# Refining a three-helix minibinder against a DUF1854 domain

## The target and its site

The target is a DUF1854 domain-containing protein from the FCB group of bacteria; DUF marks a domain of unknown function, and the sequence used here may be one domain of a longer protein.

Target sequence: MNDKNSLVGDEEILGLDVGAAILQAAQMQIRRTDQDLLAVRIDSQEFDDVSVRRAFPLEAADRYIGFFDSDGNELGILEDPEGLEADSRAALDQQLALTYFLPKITDVTHIGEEFGVVHADVETTSGARQIEIRGIRSSIRVLSRNRALVEDAEGNRYELSDFRLLSKLTREILGL

The site combines strands and loops. The strands supply Arg53, Arg54, Ile65, Gly66, Phe68, Gly76 and Ile77, a surface that is largely nonpolar with two arginines at one side. The loops around it supply small and greasy residues, among them Val18, Gly19, Ala20, Ile22, Ala55 and Phe56, along with Tyr64 and the acidic Glu59, Glu74 and Glu79.

The binder is a minibinder of 68 residues, and helices 1, 2 and 3 face the target.

Starting binder: MEKVSDEKIKEYYKAYKAGKLKTLFELIKSPEVFKAFLELIKQFKKAGKKPTPEEFVEAYKEYVKENQ

Structure prediction before any mutation:
Amino acid sequence: MNDKNSLVGDEEILGLDVGAAILQAAQMQIRRTDQDLLAVRIDSQEFDDVSVRRAFPLEAADRYIGFFDSDGNELGILEDPEGLEADSRAALDQQLALTYFLPKITDVTHIGEEFGVVHADVETTSGARQIEIRGIRSSIRVLSRNRALVEDAEGNRYELSDFRLLSKLTREILGL
Amino acid sequence: MEKVSDEKIKEYYKAYKAGKLKTLFELIKSPEVFKAFLELIKQFKKAGKKPTPEEFVEAYKEYVKENQ
Repeated sequence: MNDKNSLVGDEEILGLDVGAAILQAAQMQIRRTDQDLLAVRIDSQEFDDVSVRRAFPLEAADRYIGFFDSDGNELGILEDPEGLEADSRAALDQQLALTYFLPKITDVTHIGEEFGVVHADVETTSGARQIEIRGIRSSIRVLSRNRALVEDAEGNRYELSDFRLLSKLTREILGL
Repeated sequence: MEKVSDEKIKEYYKAYKAGKLKTLFELIKSPEVFKAFLELIKQFKKAGKKPTPEEFVEAYKEYVKENQ
């Protein structure tokens, strides 16, 4: 919107701009930053620290993605990610996985190590689990100062949302 | 498609117009209803029209009837 034209036909301008934009995949470029934030370019505008939300996480997980700027303002709705460039689609999918399909470990109720294999009883947002971790260096990836990804021996992935809250013993066993 | 009351459709449209996308996501529970809602929004935008909530509801009911 041109600033000088805001006084002329305010209702007409507001009428044309009413509601969230319906985004065109072909005009978007999406990437993940080194801080695991989402950077999005829409036409000629750049947005850092964009968050994403599915309208229907269970019923239509791959449709109707809302995009929000760092202040929580709506950037728009992407109806179908199919039209995104491959790199942009991968970035979006990774960010959505961090939000929706990545169970979070909320508590570690038991942990031990035998013969180089870590065995843990964990509470997660998807239920209680017994997991095995083989090769701490290859199975645990630090995402930030307090967040980590954990991959178990079966290939399932979990997030530690704040590993500073874990016991000293647990952190020592996991190398955190 | 599940029937949605006139009052709910007005509520959806008012939330959309106010830029409350998170609220809209919470209000509309059906992907089929959301699809119909967005298609109608796109039709009005393409026509350069800004309907009143009452006009939107009538258009929505016609759209749903046509697409049953």

At the outset, Tyr16 on helix 1 sits against the target's Gly19 and Ala20. Leu21 and Phe25 on helix 2 cover the strands. On helix 3, Pro31, Phe34 and Leu38 run along Phe56, Tyr64 and Ile77, while Lys42 forms a salt bridge with Glu79.

Each round makes one substitution in the best design so far, called the baseline, and a substitution is carried forward only if the result ranks above it. Structures and rankings alike are computed predictions of interface quality; no experiment stands behind them.

## Helix 1 and the start of helix 2

The first round changes tyrosine 16 to isoleucine. Predicted affinity is lower, and the baseline stays as it was. In the baseline, Tyr16 lies against the target's Gly19 and Ala20, and its side chain hydrogen-bonds to the backbone of Ala20. With Ile16 the model no longer places this part of the interface with confidence, so there are no new contacts to compare. Isoleucine is nonpolar but lacks both the aromatic ring and the hydroxyl, and this round alone cannot say which loss matters more.

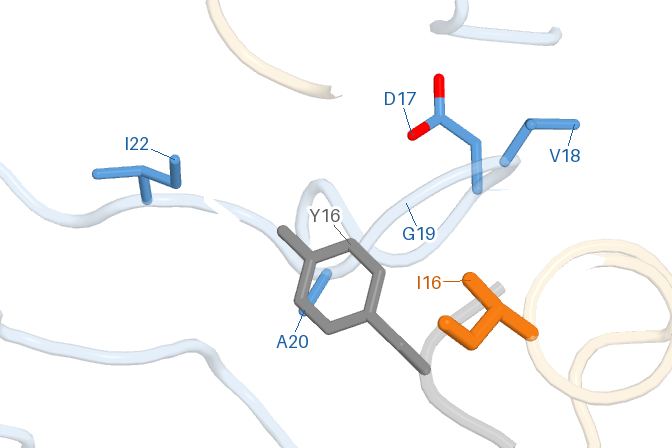
Tyrosine 16 to isoleucine, with the old side chain in gray, the new one in orange and target residues including Val18, Gly19, Ala20 and Ile22 in blue. Each close-up shows one of several predicted models, with close polar atoms joined by dashes; the description keeps to bonds found in a majority of the models.

Next comes leucine 21 to histidine, at the start of helix 2. This variant is expected to be a weaker binder, so the baseline is kept. Leu21 nestles among the target's Ala20, Phe68, Glu74 and Ile77, and its own backbone hydrogen-bonds to Glu74. No reliable placement emerges for His21. A likely reason is polarity: histidine is a poor match for surroundings made mostly of nonpolar side chains, even with an acidic residue at the edge.

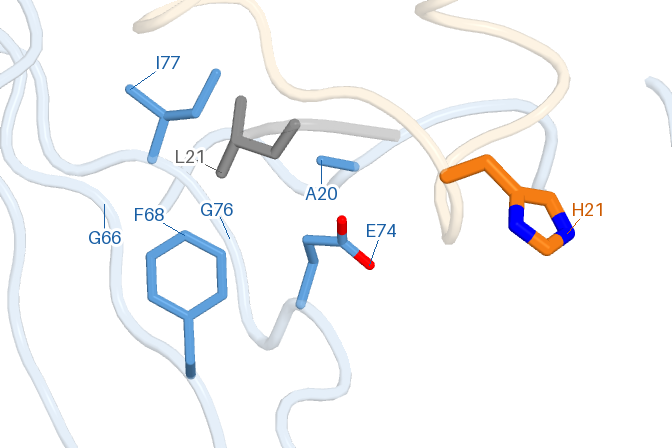
Leucine 21 to histidine, laid onto the earlier design's pose, beside the target's Ala20, Phe68, Glu74 and Ile77.

The same position is then changed from leucine 21 to isoleucine. This substitution is expected to enhance affinity, and the new design becomes the baseline. Ile21 keeps the contacts with the target's Ala20, Phe68, Glu74 and Ile77 and adds Gly76, although the backbone hydrogen bond to Glu74 is no longer seen. Further along, the binder's Phe34 also picks up Ala55. Leucine and isoleucine are equally greasy and nearly the same size, so the gain probably reflects a better fit of shape rather than a change in chemistry.

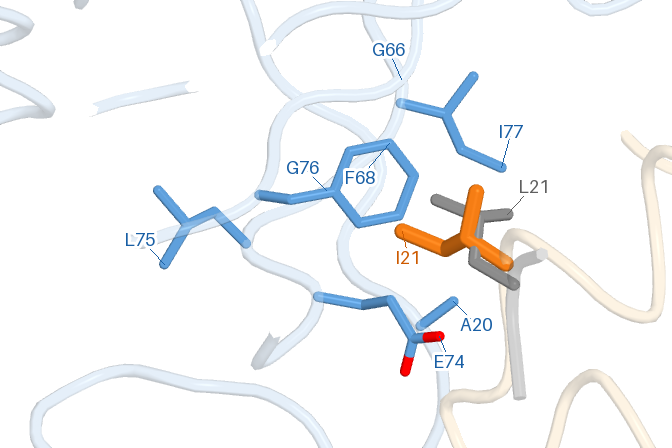
Leucine 21 to isoleucine, shown with the target's Ala20, Phe68, Glu74, Gly76 and Ile77.

With Ile21 in place, tyrosine 16 to isoleucine is tried again. Predicted affinity is far lower, and the baseline does not change. Tyr16 now has a backbone-to-backbone hydrogen bond with the target's Ala20 as well as its side-chain bond and its packing against Gly19 and Ala20. Ile16 gives all of this up and only grazes Leu14 and Gly15. The whole binder moves in the model: Ile21 loses Ala20 and Lys22 leaves Arg53, while Lys22 gains Glu74, Phe34 gains Ile77 and Leu38 gains Ile22. Those new contacts evidently do not make up for the loss of tyrosine's anchoring role.

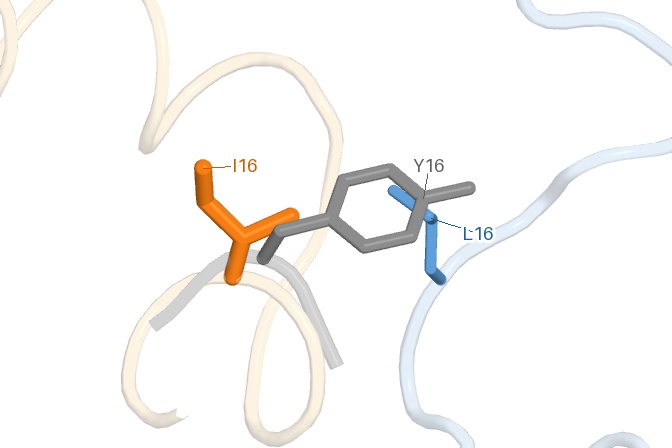
Tyrosine 16 to isoleucine in the Ile21 design, with the old binder laid onto the new pose and the target's Leu16 drawn.

## Helix 3 and the middle of helix 2

Attention moves to helix 3, where phenylalanine 34 becomes methionine. The variant is expected to be a stronger binder, and it is carried forward as the baseline. Phe34 touches the target's Ala55, Phe56 and Tyr64; Met34 keeps the two aromatic partners and lets Ala55 go. Elsewhere, the binder's Phe25 gains Ile65. The count of direct contacts does not explain the improvement. One possibility is that methionine, slimmer and more flexible than phenylalanine, settles more easily against the two rings.

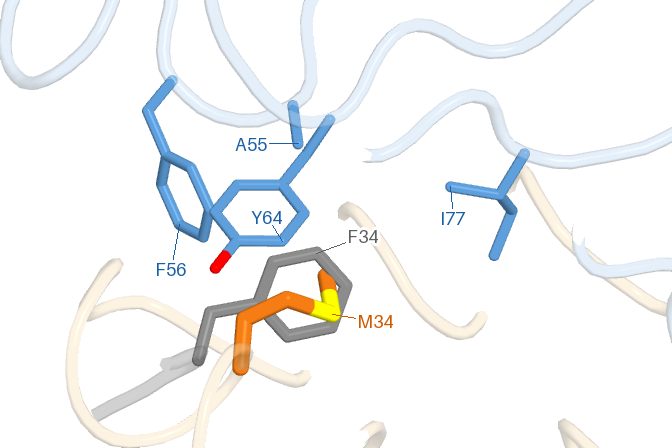
Phenylalanine 34 to methionine, next to the target's Ala55, Phe56 and Tyr64.

Farther along helix 3, lysine 45 is changed to arginine. Predicted affinity is essentially unchanged, so the baseline remains. Lys45 has only a light touch on the target's Ala20, whereas the side chain of Arg45 hydrogen-bonds to the backbone of Val18. Both residues are long and positively charged, which may be why the swap matters so little. An extra hydrogen bond in a model is not, by itself, a predicted gain.

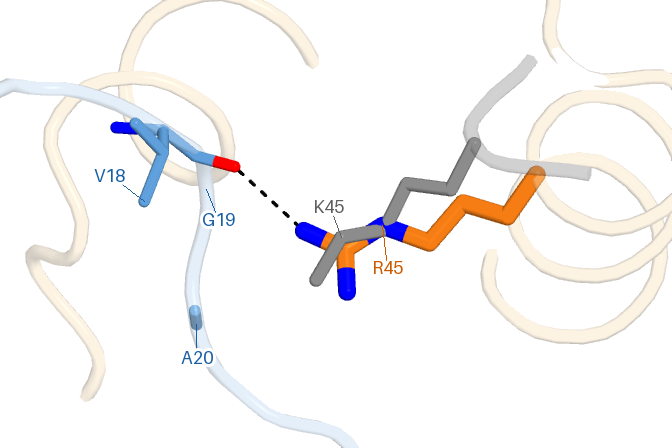
Lysine 45 to arginine, near the target's Val18, Gly19 and Ala20.

Phenylalanine 25 to valine tests the middle of helix 2. It is expected to reduce affinity, and the baseline holds. Phe25 spreads across the target's Arg53, Arg54, Ala55, Ile65, Gly66 and Ile77, more partners than any other binder side chain here. Val25 keeps only Ala55, and Tyr16 loses its side-chain hydrogen bond to the backbone of Ala20 as well. Valine is nonpolar too, so the likely problem is size: it is too small to cover the same surface.

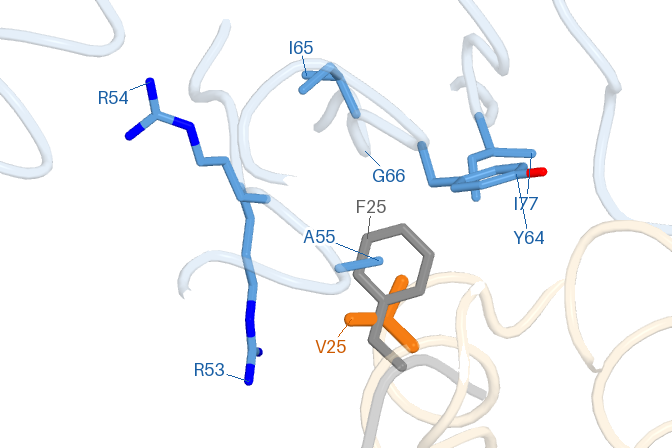
Phenylalanine 25 to valine, over the target's Arg53, Arg54, Ala55, Ile65, Gly66 and Ile77.

## The end of helix 1 and the face of helix 3

At the end of helix 1, lysine 17 becomes methionine. Predicted affinity is higher, and Met17 joins the baseline. Lys17 merely skims the target's Gly19, while Met17 rests against Val18. The binder's Lys45 now hydrogen-bonds through its side chain to the backbone of Val18 too. A nonpolar side chain is a more natural partner for valine than a charged one, which probably accounts for at least part of the gain.

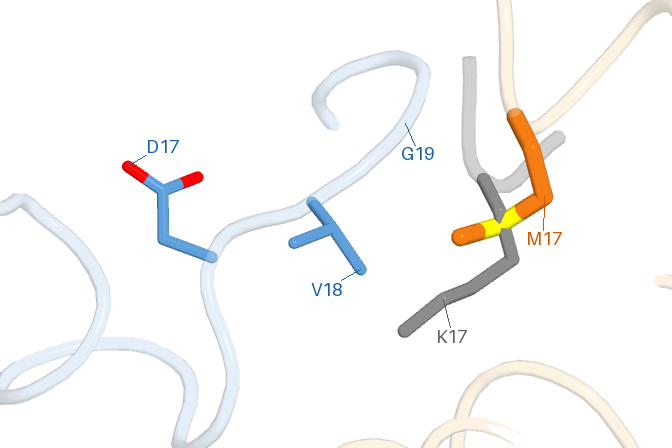
Lysine 17 to methionine, beside the target's Asp17, Val18 and Gly19.

Position 34 is revisited with methionine 34 to valine. The result is expected to be a much weaker binder, and Met34 stays in the baseline. On paper little changes: Val34 still meets the target's Phe56 and Tyr64, and Leu38 even gains Ile77. The contacts therefore do not account for so large a drop. Valine is shorter than methionine, so it may fill the space beside the two aromatic residues less completely.

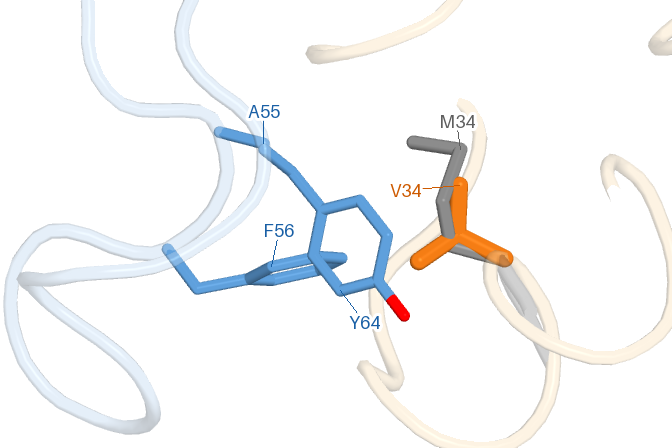
Methionine 34 to valine, facing the target's Ala55, Phe56 and Tyr64.

Back on helix 1, tyrosine 16 is changed to tryptophan. Predicted affinity stays about level, and the baseline is retained. Trp16 keeps the backbone-to-backbone hydrogen bond with the target's Ala20 but loses the side-chain one. Its packing shifts from Gly19 and Ala20 to Ala20, Ala21 and Ile22. Leu38 gains Ile22, while Phe25 loses Ile65. A large aromatic side chain is still present, which plausibly lets the interface absorb the change.

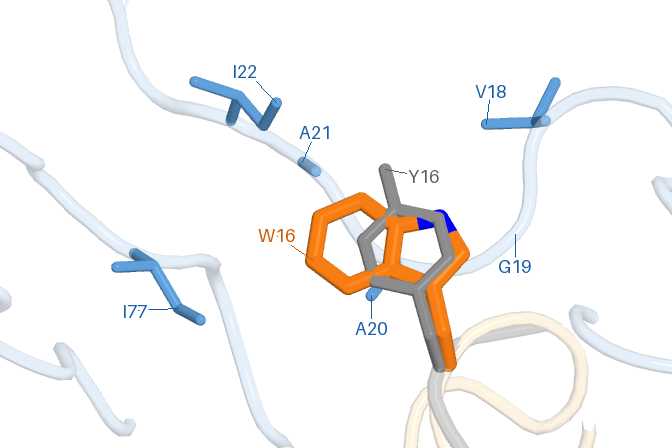
Tyrosine 16 to tryptophan, with the old binder laid onto the new pose, near the target's Gly19, Ala20, Ala21 and Ile22.

On helix 3, isoleucine 41 to methionine follows. No real difference in affinity is predicted, and the baseline carries on. Ile41 makes only slight contact with the target's Ile22, and Met41 has no lasting contact at all, although Lys45 gains Leu16. Both side chains are nonpolar and neither does much at the interface, so a flat result is unsurprising.

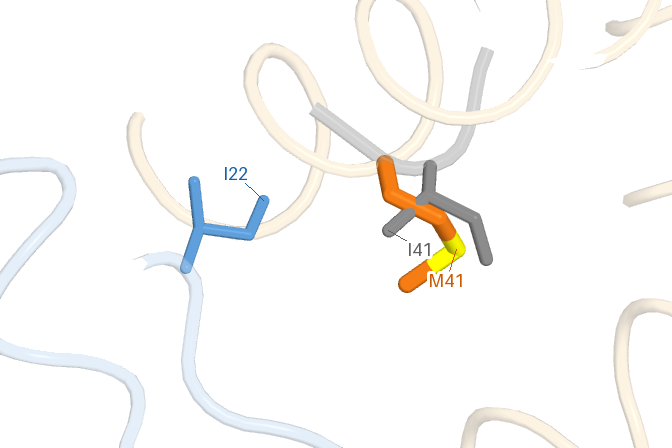
Isoleucine 41 to methionine, near the target's Ile22.

## Helix 2 and the binder's loops

Position 21 returns with isoleucine 21 to threonine. Predicted affinity is lower, and Ile21 remains in the baseline. Thr21 forms hydrogen bonds to the target's Glu74 through both its backbone and its side chain, and it still touches Phe68, Glu74 and Ile77. What it loses is Ala20 and Gly76. Threonine is smaller and more polar than isoleucine, and the added hydrogen bonds do not appear to repay the lost nonpolar contact.

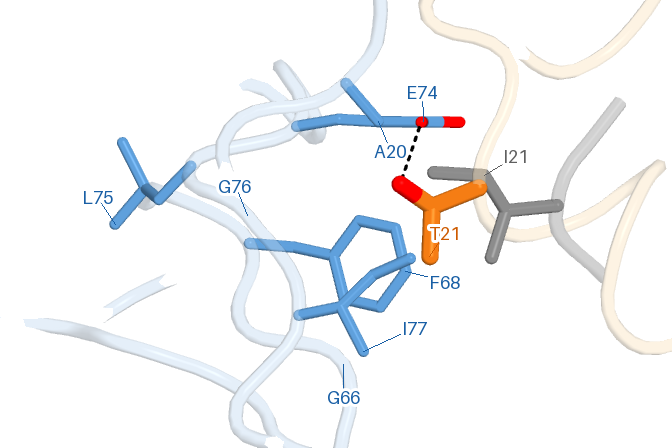
Isoleucine 21 to threonine, among the target's Ala20, Phe68, Glu74, Gly76 and Ile77.

In the loop between helices 1 and 2, the binder's glycine 19 becomes serine. The variant is expected to bind about as well as the baseline, which is left alone. The binder's Gly19 lightly brushes the target's own Gly19, Ala20 and Glu74. Ser19 uses its side chain to hydrogen-bond to the backbone of the target's Gly19 and Ala20. A small polar residue is tolerated here, but its new bonds bring no predicted advantage.

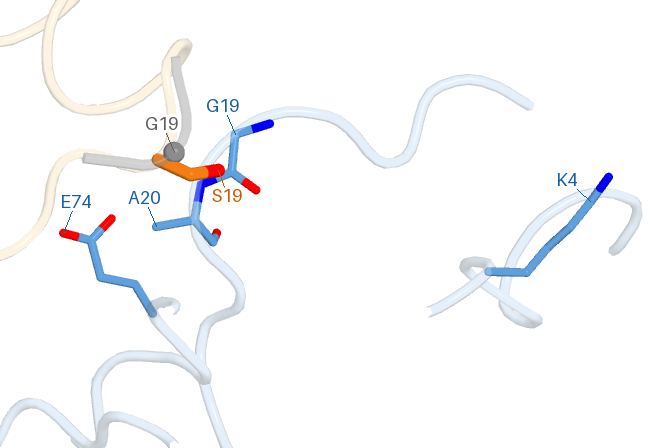
The binder's glycine 19 to serine, close to the target's Gly19, Ala20 and Glu74.

The loop between helices 2 and 3 holds the next substitution, isoleucine 28 to histidine. Predicted affinity falls sharply, and the baseline stands. Ile28 has only marginal contact with the target's Phe56, yet with His28 the interface can no longer be placed with confidence. The lost contact is too small to explain this. Ile28 may instead help the binder hold its own shape, a role in which a polar histidine could be disruptive, but the contacts cannot confirm that.

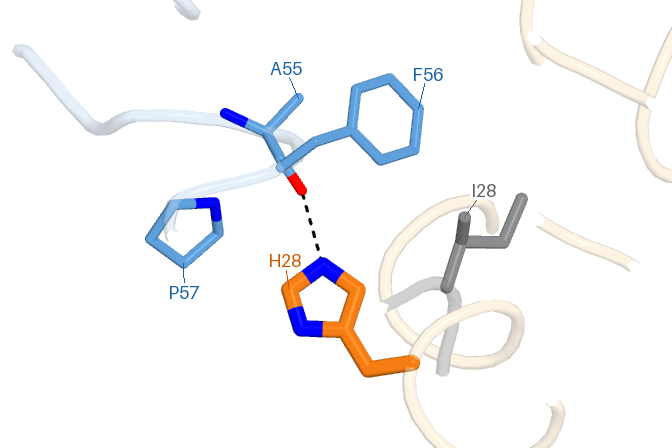
Isoleucine 28 to histidine, near the target's Ala55, Phe56 and Pro57.

Tyrosine 16 to phenylalanine now removes the hydroxyl and leaves the ring. Predicted affinity is practically the same, so Tyr16 stays. Phe16 cannot make the side-chain hydrogen bond to the backbone of Ala20, but the backbone-to-backbone bond survives. The ring still covers the target's Gly19 and Ala20 and adds Ile22, and the backbone of Lys22 gains a hydrogen bond to Glu74. This helps untangle the earlier isoleucine rounds: the aromatic ring seems to matter more than the hydroxyl.

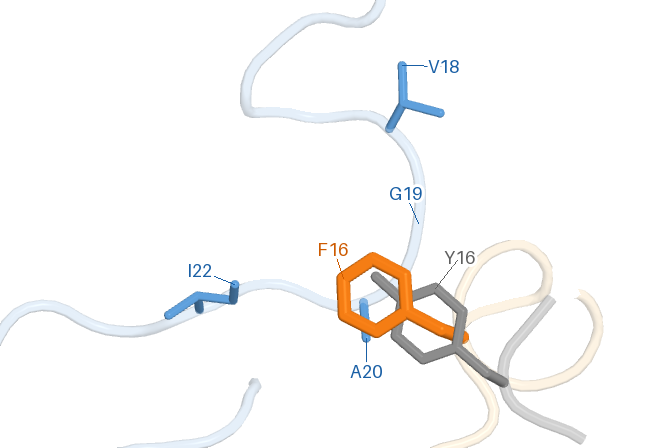
Tyrosine 16 to phenylalanine, against the target's Gly19, Ala20 and Ile22.

On helix 2, lysine 22 is replaced by asparagine. The prediction barely moves, and the baseline keeps its lysine. Lys22 lies along the target's Phe68; Asn22 does the same and adds a hydrogen bond to Arg53. Asparagine is neutral, so it takes a positive charge away from the neighborhood of an arginine, but neither that nor the new bond yields a predicted gain.

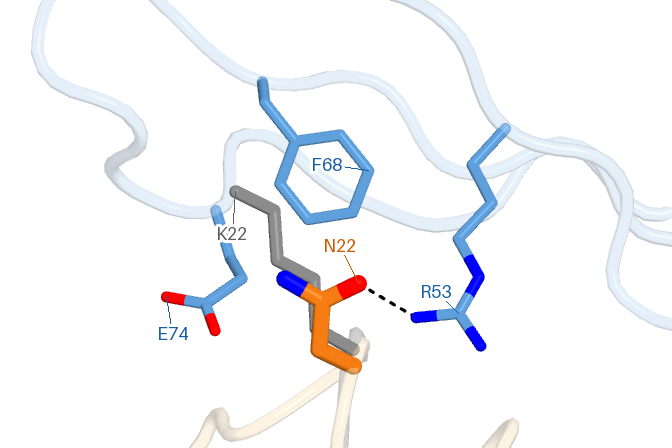
Lysine 22 to asparagine, near the target's Arg53, Phe68 and Glu74.

Just before it, in the loop, lysine 20 is changed to glutamine. Affinity is predicted to hold steady, and the baseline is unaltered. Lys20 hardly meets the target's Glu74, whereas the backbone of residue 20 hydrogen-bonds to Glu74 once glutamine is there. The positive charge is lost without a predicted penalty, which suggests that it contributes little at this spot.

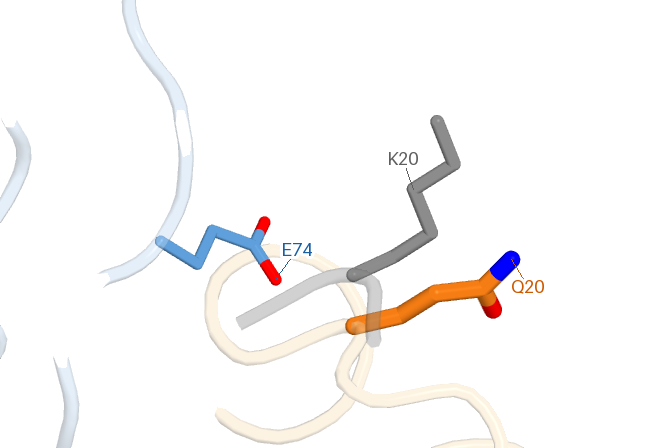
Lysine 20 to glutamine, beside the target's Glu74.

At the start of helix 3, proline 31 becomes aspartate. This is expected to reduce affinity, and Pro31 is retained. Pro31 sits on the target's Phe56, Glu59 and Ala60. Asp31 keeps Phe56 and forms a salt bridge with Arg63, and Phe25 gains Tyr64, but the contacts with Glu59 and Ala60 vanish. A negative charge is an awkward neighbor for Glu59, and the salt bridge does not seem to compensate.

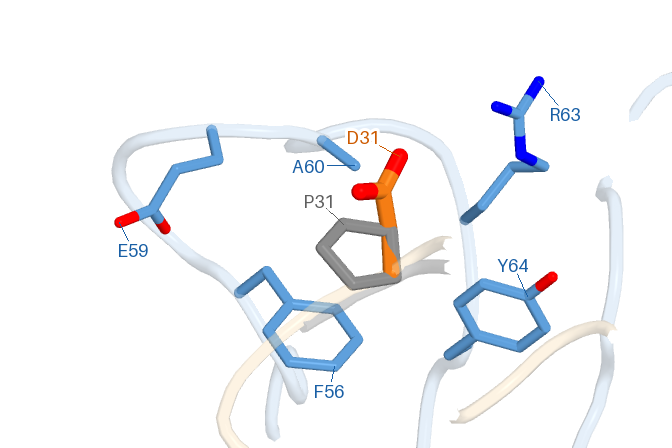
Proline 31 to aspartate, near the target's Phe56, Glu59, Ala60 and Arg63.

## The finished interface

The best design overall is the baseline that stands after this last round. It carries three substitutions relative to the start: lysine 17 to methionine, leucine 21 to isoleucine and phenylalanine 34 to methionine. Together they give a predicted affinity far higher than the starting design's, and the model places the interface with confidence.

Final binder: MEKVSDEKIKEYYKAYMAGKIKTLFELIKSPEVMKAFLELIKQFKKAGKKPTPEEFVEAYKEYVKENQ

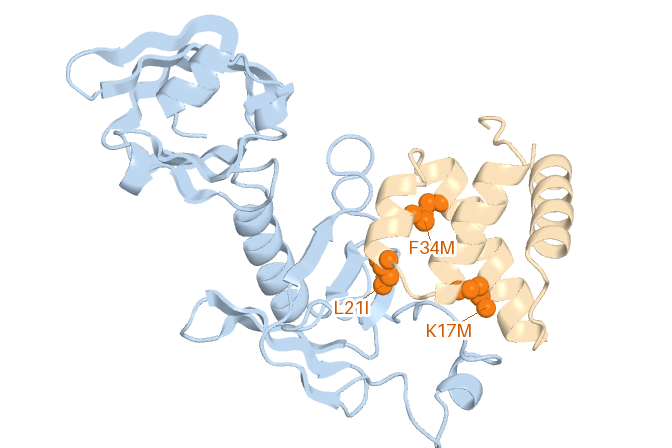
The whole final complex, with the target in pale blue, the binder in pale orange and the side chains that differ from the start as orange spheres.

## What this target wants from a binder

The predictions favor a mostly nonpolar core with a close fit. At position 21, facing the target's Ala20, Phe68, Gly76 and Ile77, isoleucine ranks above leucine, and both histidine and threonine lose ground. At position 25, a large aromatic side chain is favored over valine because it spans the strands from Arg53 to Ile77. At position 34, beside Phe56 and Tyr64, methionine does better than either phenylalanine or valine, so being nonpolar is not enough; length and shape seem to count as well.

Position 16 calls for an aromatic residue against Gly19 and Ala20. Tyrosine, phenylalanine and tryptophan are predicted to perform alike, while isoleucine fails in both backgrounds. Position 17 favors methionine over lysine next to Val18, and position 31 favors proline over aspartate near Glu59. Position 28 is best left as isoleucine rather than histidine, though the reason is uncertain.

Positions 19, 20, 22, 41 and 45 tolerate the substitutions tried, which makes them possible places to adjust other properties. Lys42, with its salt bridge to Glu79, looks worth keeping, but no round tests it.

The things to avoid are polar replacements in the nonpolar core, side chains too small to cover the strands, and negative charge near the target's acidic residues. New hydrogen bonds or salt bridges are also weak grounds for a swap on their own: at positions 21 and 31 they accompany a lower predicted affinity, and at positions 19, 20, 22 and 45 they bring no predicted gain.